# Nanobody substitutions against an HPP family protein from Eubacteriales

Target, the HPP family protein (possibly a single domain of it): MKIKNLMNKPAVSFTEEDLVVNALSKMDQHKINGAPVINKDNEVVGMIVKADIYRFLTSDGHTEEYPLNLVMSKNVITANPEEDIKDVALRLRQNNIIALPITENNKLIGFISIEDILDYLIS

Starting nanobody, numbered sequentially along the chain: QVQLQESGGGLVQAGGSLRLSCKASGITVSEYAMTWYRQAPGKERELVALINTDGKLWTVDSVKGRFTISRDNVQNTVYLEMNNLKPEDTAVYYCNAIDTDTYHNYWGQGTQVTVSS

The two are predicted to dock like this:
């Protein structure tokens, strides 16, 4: 199974200037726990997940009014749409991450989570 | 099976107090980031308070100084102490647990808090 046939399109995404509060609200609305952060050229520049937000909020008296670029992970693990789901699942597991963006030429084209892969495998 | 059971909601007059409880089974509350969310009628669910695995706390500015989250590891229960309640605090309050390693999310069924003016 190629990842392009399972990935979520269009991906839920944020900009670097979006606030933590907006990201939490949108993630709850879409029932997701993480999403890519993109620049104006649709290039992936970060990854934001709820657990990182919670760690940020509980440190140093931070508030939910902070922009995502101060919270997001900037070392983003991605996958190509032509990759097999087993290889992508292994990458998620080996990097201890829950989701990753699908990119082509550094442009965001989709998104996949460990839950999406699991749901496919048990269907 | 993980279950989160909220209790302690009800009707209270403005300026009053309530203590919400979230009793957990199937997980150990000290191993999870535990949160209280609330949802007022017609509004999106919002994060209100958080106690992380290391015990550090956070509350949203609109309730700072009025609400306190705490954890009792013996009772496997998380609390939200709500003081000086205001009508704008009226909402269904939900307990939530997130596993910081796997990011699995668990939700309770919610408890109604109604603050009359």
């Amino acid at each position: 199974m190629k990842i392009k046939n399972l990935m979520n399109k269009p991906a839920v995404s944020f900009t670097e200037e979006d606030l933590v509060v907006n990201a939490l609200s949108k993630m709850d609305q879409h029932k997701i726990n993480g999403a890519p952060v993109i620049n104006k050229d649709n290039e992936v520049v970060g990854m934001i997940v709820k657990a990182d937000i919670y760690r940020f909020l509980t440190s140093d008296g931070h508030t939910e009014e902070y922009p995502l670029n101060l919270v997001m992970s900037k070392n983003v693990i991605t996958a190509n749409p032509e990759e097999d789901i087993k290889d992508v699942a292994l990458r998620l597991r080996q990097n201890n991450i829950i989701a990753l963006p699908i990119t082509e030429n550094n442009k965001l084209i989709g998104f996949i989570s460990i839950e999406d892969i699991l749901d496919y495998l048990i269907s | 099976q993980v279950q989160l059971q909220e209790s302690g909601g009800g009707l209270v007059q403005a300026g009053g107090s309530l203590r919400l409880s979230c009793k957990a089974s199937g997980i150990t509350v000290s191993e999870y980031a535990m949160t209280w969310y609330r949802q007022a009628p017609g509004k999106e669910r919002e994060l209100v308070a958080l106690i992380n695995t290391d015990g550090k706390l956070w509350t949203v500015d609109s309730v700072k100084g009025r609400f306190t989250i705490s954890r009792d590891n013996v009772q496997n229960t998380v609390y939200l102490e709500m003081n000086n309640l205001k009508p704008e605090d009226t909402a269904v309050y939900y307990c939530n647990a997130i596993d910081t390693d796997t990011y699995h999310n668990y939700w309770g069924q919610g408890t109604q808090v109604t603050v009359s003016s």

Every structure and binding outcome here was computed, and none was measured experimentally.

## 1. Leu50→Phe and Asn52→Gly

Both substitutions fell in the binder's CDR2, where Leu50 packed against target Tyr54 and Thr58, and Asn52 hydrogen-bonded to that same threonine. The pair was predicted to be unfavorable for binding, and the starting design remained the running best.

The variant could not be placed reliably on the target. Glycine has no side chain to supply the hydrogen bond, and phenylalanine may have crowded the site, so either could have been responsible.

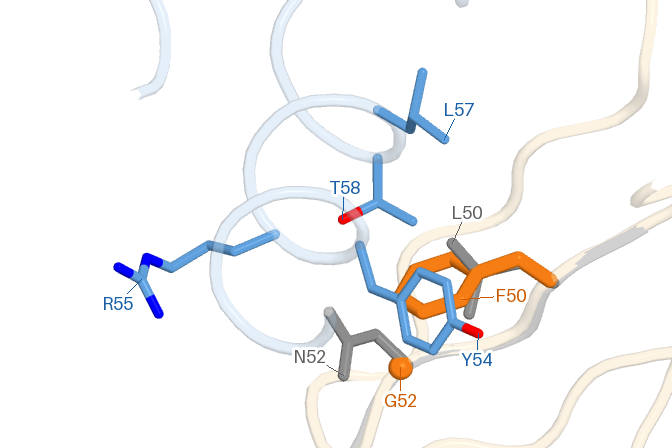
Leu50→Phe and Asn52→Gly overlaid on the earlier pose near target Tyr54 and Thr58, with old side chains gray, new ones orange and target residues blue. Here and below, any dashes link polar atoms that lie close in one sampled model; a bond that most other predictions lack is treated as absent in the text.

## 2. Trp58→Gln and Asp101→Thr

The binder's CDR2 Trp58 lay against target Leu57, Thr58 and Glu64 and hydrogen-bonded to the backbone of His62. CDR3 Asp101 only grazed target Asn96. Placed in the running best, these substitutions seemed highly unfavorable to predicted binding.

No dependable pose emerged. Glutamine can donate a hydrogen bond but lacks the broad indole face, making lost packing the likelier explanation.

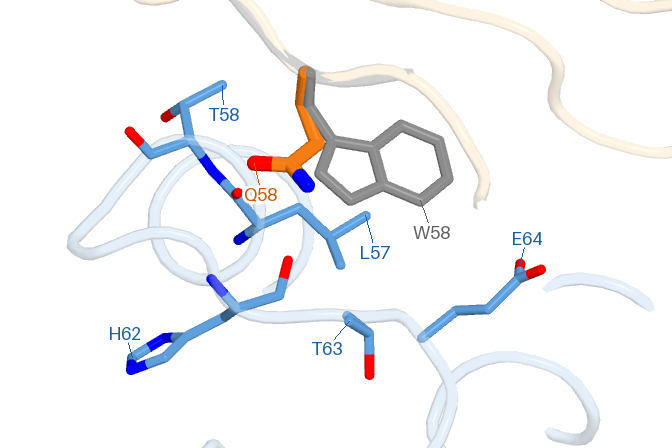
Trp58→Gln overlaid on the earlier pose, with target Leu57, Thr58, His62 and Glu64.

## 3. Leu50→Tyr and Tyr103→Glu

Binder Leu50 sat on target Tyr54 and Thr58. Tyr103, in CDR3, covered target Val49, Ala51 and Ile98, while its backbone hydrogen-bonded to Asn33. Once both were replaced, the binder was expected to grip far more loosely than the running best.

Its position on the target was uncertain. Glutamate would be costly to bury against three nonpolar residues, and the added bulk at 50 may also have mattered.

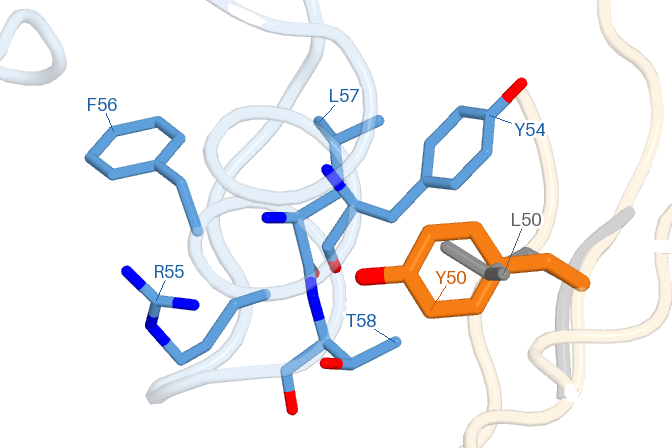
Leu50→Tyr overlaid on the earlier pose, with target Tyr54, Leu57 and Thr58.

## 4. Thr35→Tyr

Thr35, in the binder's CDR1, packed against Tyr54 on a target helix. This substitution left the predicted hold much looser than that of the running best.

No convincing complex formed in the model. Binder Tyr37, Leu47, Leu50 and Ile98 already surrounded target Tyr54, so there was probably no room for another ring.

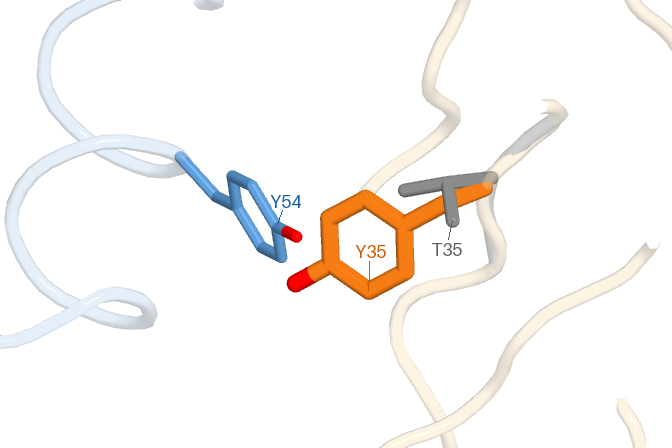
Thr35→Tyr overlaid on the earlier pose beside target Tyr54.

## 5. Leu50→Phe and Asp101→Leu

Binder Leu50 contacted target Tyr54 and Thr58, whereas Asp101 hardly reached target Asn96. Introduced together, the substitutions were a major setback for computed binding.

The binding arrangement was unresolved. Phe50 had now appeared in two weaker predictions with different partners, casting suspicion on the ring, although losing Asp101 could have altered the CDR3 loop.

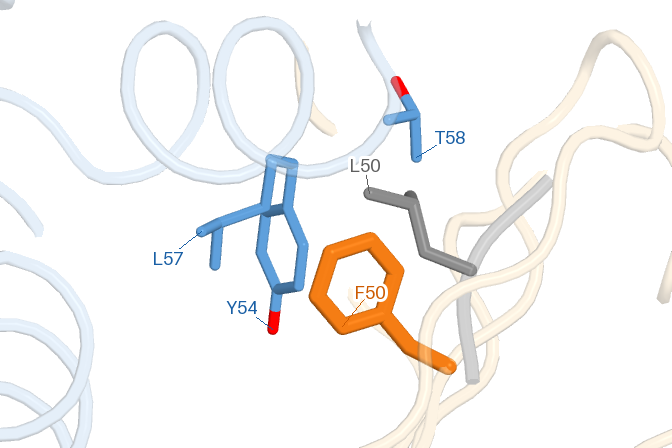
Leu50→Phe with target Tyr54, Leu57 and Thr58.

## 6. Leu50→Met and Tyr103→Gln

These substitutions replaced the binder's leucine on target Tyr54 and Thr58 and its tyrosine on target Val49, Ala51 and Ile98. In the prediction, they seemed to hurt binding badly.

There was no trustworthy pose to inspect. Methionine is usually a mild replacement for leucine, so suspicion fell more on glutamine, which is neutral but still a poor cover for a nonpolar patch.

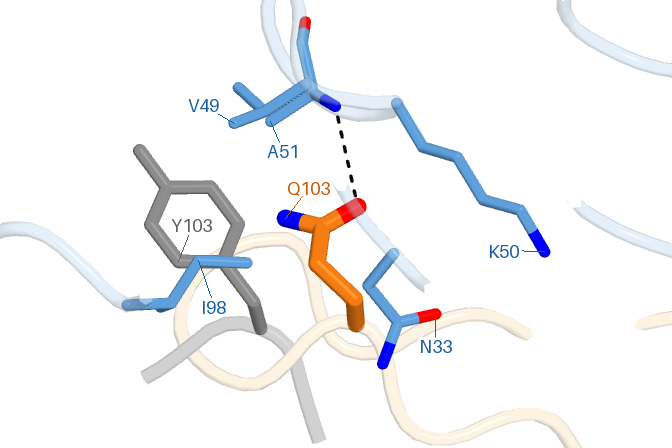
Tyr103→Gln with target Asn33, Val49, Ala51 and Ile98.

## 7. Tyr103→Thr and Asn105→Arg

Both CDR3 residues hydrogen-bonded to target Asn33, with Tyr103 also packing on the neighboring nonpolar patch. The combination was predicted to be strongly unfavorable for binding.

The model did not settle on a complex. Threonine may have been too short to cover the patch, and arginine would have brought positive charge near target Lys50.

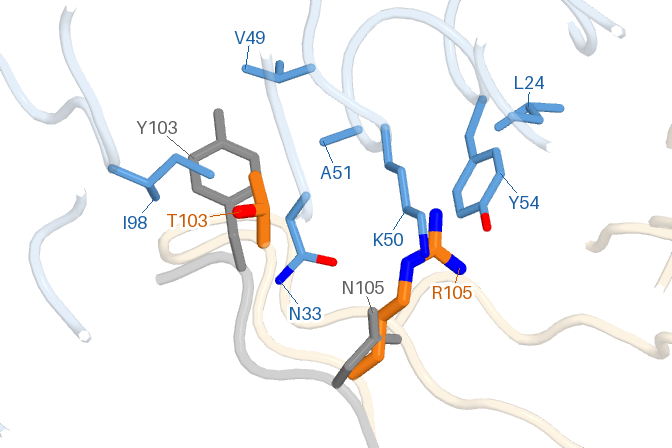
Tyr103→Thr and Asn105→Arg overlaid on the earlier pose, with target Asn33, Val49, Lys50 and Ile98.

## 8. Leu50→Lys and Asn96→Ile

Binder Leu50 rested on target Tyr54 and Thr58, and CDR3 Asn96 just brushed Tyr54. In the running best, these substitutions appeared very unfavorable to modelled binding.

The docking was again uncertain. Lysine would have put a charge into a nonpolar contact, a plausible penalty that could not be separated from the effect of Ile96.

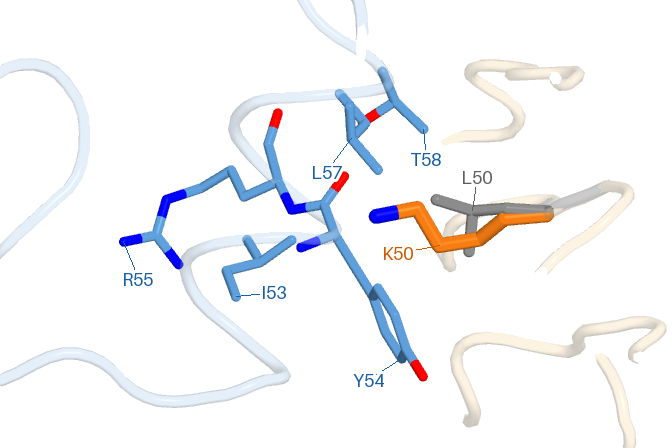
Leu50→Lys overlaid on the earlier pose, with target Tyr54, Arg55 and Thr58.

## 9. Leu50→Phe and Tyr103→Val

Binder Leu50 met target Tyr54 and Thr58, while Tyr103 spanned target Val49, Ala51 and Ile98. With both substitutions made, the predicted grip was far looser than that of the running best.

No reliable pose was found. Valine is nonpolar but lacks tyrosine's reach. Because the already suspect Phe50 came with it, this said little about valine alone.

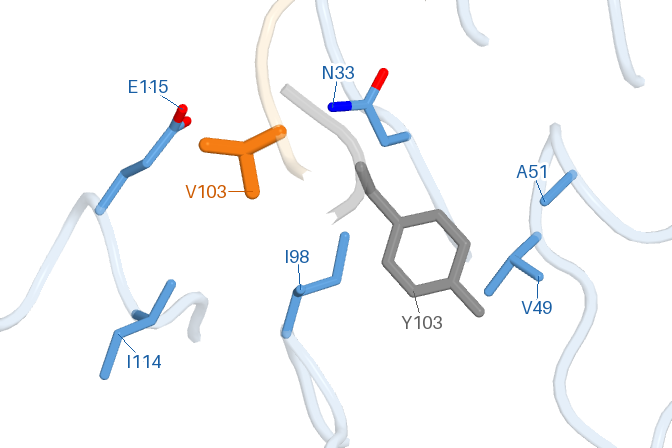
Tyr103→Val with target Val49, Ala51, Ile98 and Ile114.

## 10. Lys56→Arg and Ile98→Tyr

The binder's CDR2 Lys56 leaned on target Thr58, and its CDR3 Ile98 packed on target Tyr54. The substitutions left the computed hold much looser.

The new contacts could not be established. Arginine preserved the charge at 56, so the likelier trouble was another large ring pressed against target Tyr54.

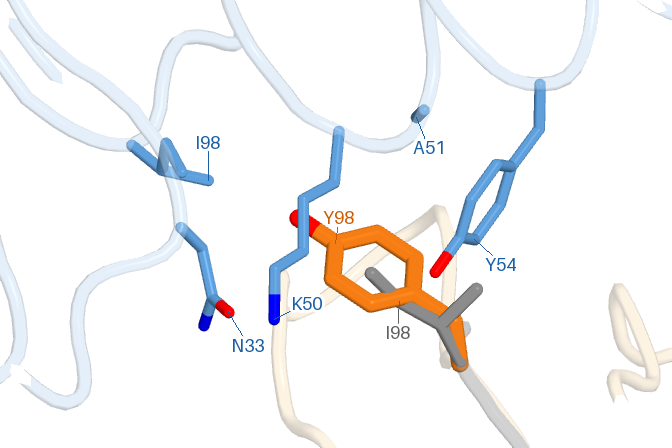
Ile98→Tyr overlaid on the earlier pose, with target Lys50, Ala51 and Tyr54.

## 11. Leu50→Trp and Trp58→Val

Binder Leu50 touched target Tyr54 and Thr58, and binder Trp58 covered target Leu57, Thr58 and Glu64. Together these substitutions were a severe setback for predicted binding.

The variant had no well-defined placement. Moving the large ring within CDR2 may have overfilled one site while leaving the other bare.

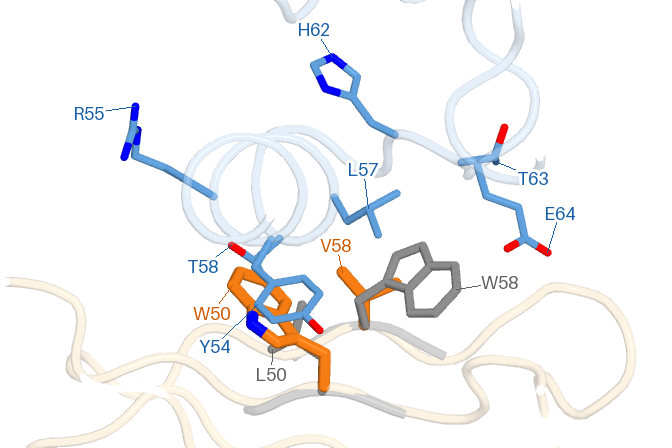
Leu50→Trp and Trp58→Val overlaid on the earlier pose, with target Tyr54, Leu57, Thr58 and Glu64.

## 12. Thr35→Asn and Leu50→Ile

Both binder residues packed against target Tyr54, and Leu50 also reached Thr58. The pair seemed to hurt modelled binding considerably.

No credible pose was available to explain it. Both substitutions roughly preserved size, hinting that the pocket around target Tyr54 was sensitive to branching or polarity too.

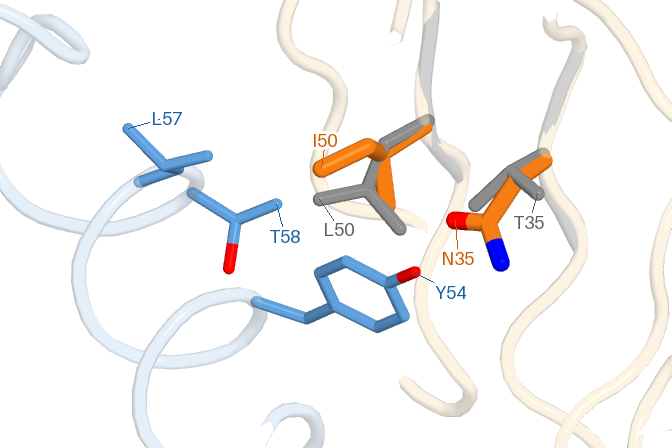
Thr35→Asn and Leu50→Ile overlaid on the earlier pose, with target Tyr54, Leu57 and Thr58.

## 13. Ile98→Leu

The binder's Ile98 packed only against target Tyr54. This substitution was predicted to be highly favorable for binding, and the variant became the running best.

Leu98 kept that contact and added target Lys50 and Ala51, about one helical turn away. Leucine has the same atoms as isoleucine but branches farther from the backbone, which probably let it fit along the helix.

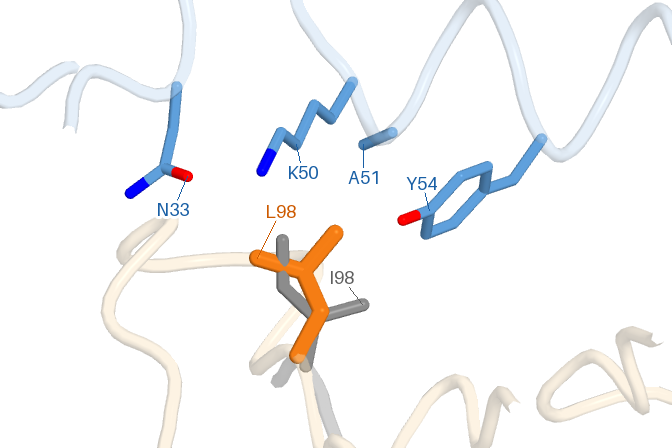
Ile98→Leu with target Lys50, Ala51 and Tyr54.

## 14. Lys56→Gln and Leu98→Ile

Binder Lys56 contacted target Thr58, and the newly installed Leu98 lay across target Lys50, Ala51 and Tyr54. Placed in the running best, the pair looked very unfavorable to computed binding, so Leu98 and Lys56 stayed.

The pose became uncertain. Undoing the previous gain could have explained the drop by itself, leaving the effect of Gln56 unknown.

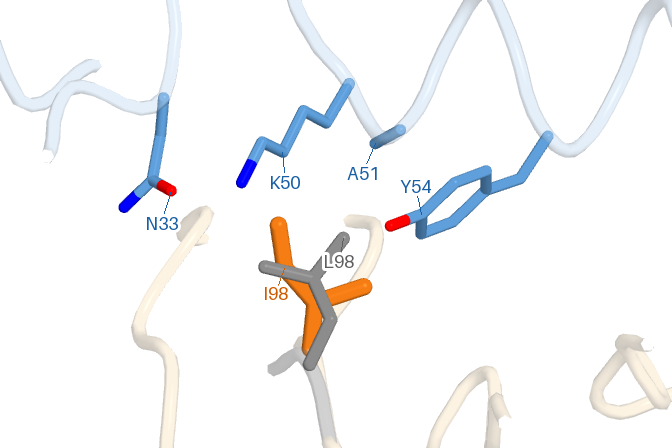
Leu98→Ile with target Lys50, Ala51 and Tyr54.

## 15. Leu57→Phe and Thr102→Gln

Both binder residues were marginal, with CDR2 Leu57 skimming target Thr58 and CDR3 Thr102 skimming target Ile98. Once they were substituted, the binder was expected to grip more tightly than the running best, and both changes were carried forward.

Phe57 remained marginal. Gln102 packed on target Val49 and Ala51, hydrogen-bonded to the backbones of Lys50 and Ala51, and used its own backbone to bond to Asn33. Binder Leu50 also gained target Leu57. In exchange, binder Tyr103 lost target Asn33 and Val49, and Thr100 lost Ala51. Glutamine's longer polar side chain plausibly helped, but neither substitution was tested alone.

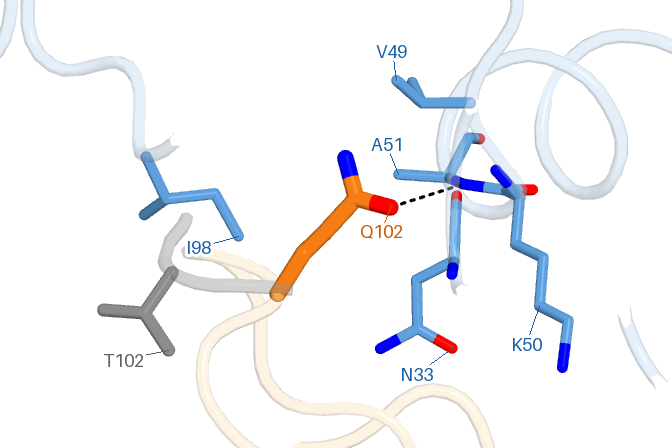
Thr102→Gln with target Asn33, Val49, Lys50 and Ala51.

## 16. Trp58→Val

In the running best, binder Trp58 packed against target Leu57, Thr58 and Glu64. The substitution left the predicted hold far looser and was not kept.

Val58 reached only target Leu57, and binder Gln102 lost its bond to the backbone of target Ala51. Both valine and the earlier glutamine removed the broad ring, suggesting that this site needed its surface area.

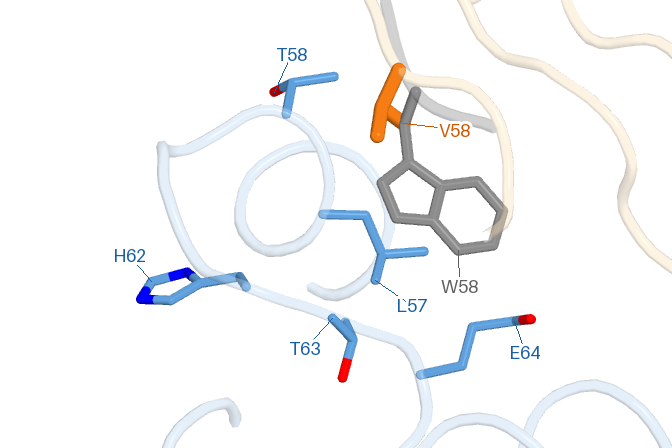
Trp58→Val with target Leu57, Thr58, His62 and Glu64.

## 17. Leu50→Arg and Tyr103→Met

Binder Leu50 now touched target Tyr54, Leu57 and Thr58, while Tyr103 lay on target Ile98 and Ile114. These substitutions were a large setback for expected binding, and the running best stood.

No pose could be trusted. Arginine probably suited the nonpolar site poorly, and flexible methionine may not have matched a flat ring.

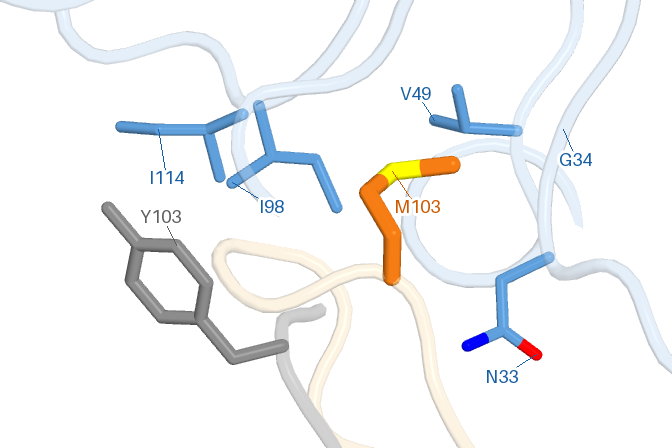
Tyr103→Met overlaid on the earlier pose, with target Val49, Ile98 and Ile114.

## 18. Asn96→Glu and Asn105→Asp

In the binder's CDR3, Asn96 had no consistent target contact, while Asn105 packed against and hydrogen-bonded to target Asn33. The pair seemed to help predicted binding and became the running best.

Both carboxylates formed salt bridges with target Lys50, and Glu96 also packed against and hydrogen-bonded to target Tyr54. Binder Leu98 picked up packing on target Ala51, while Gln102 lost its bonds to target Asn33 and Lys50. Charge complementarity was the likely benefit, though the share of each acid was unknown.

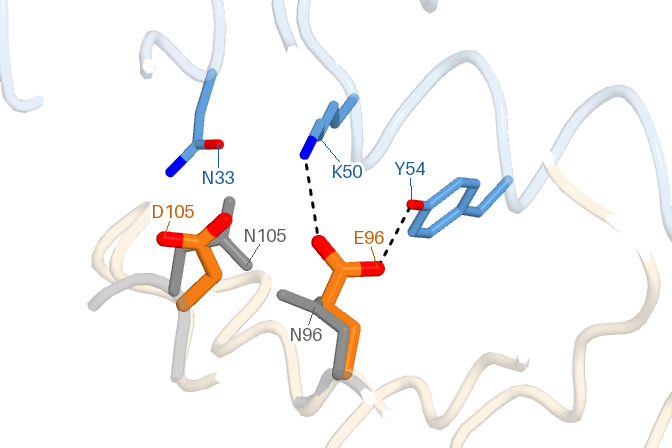
Asn96→Glu and Asn105→Asp with target Asn33, Lys50 and Tyr54.

## The resulting design

Variant 18 was the overall best, with a confidently modelled interface and far better predicted binding than the start. It carried Leu57→Phe, Asn96→Glu, Ile98→Leu, Thr102→Gln and Asn105→Asp.

Final sequence: QVQLQESGGGLVQAGGSLRLSCKASGITVSEYAMTWYRQAPGKERELVALINTDGKFWTVDSVKGRFTISRDNVQNTVYLEMNNLKPEDTAVYYCEALDTDQYHDYWGQGTQVTVSS

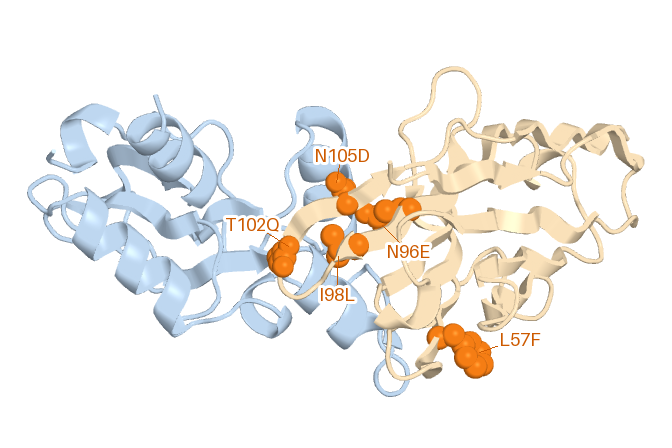
The whole final complex, with the target pale blue, the binder pale orange and side chains that differ from the start as orange spheres.

## What this target wants from a binder

The predictions favored a close fit around target Tyr54, built from binder Thr35, Leu47, Leu50 and Leu98, with hydrogen bonds from Tyr37 and Glu96. Leucine at 98 was the only gain isolated to one substitution. Beside target Lys50, they favored acids at binder positions 96 and 105.

Two aromatics flanked that center. Binder Trp58 covered target Leu57, Thr58 and Glu64, with Asn52 and Lys56 also contacting Thr58. Tyr103 finished back on target Val49, Ile98 and Asn33, while Gln102 was no longer among the main contacts, leaving its role uncertain. At the edges, framework Arg45 paired with target Asp28, Glu44 bonded to target Ser25 and Gln29, and CDR3 His104 bonded to target Glu115.

The predictions argued most directly against a large ring at binder position 35 and against shrinking Trp58. Replacing Leu50 or Tyr103, adding a ring at 98 and placing arginine at 105 also fared poorly, though only in combinations. Overall, they favored keeping the aromatic anchors, refining shape without adding bulk around target Tyr54, and offering negative charge to target Lys50.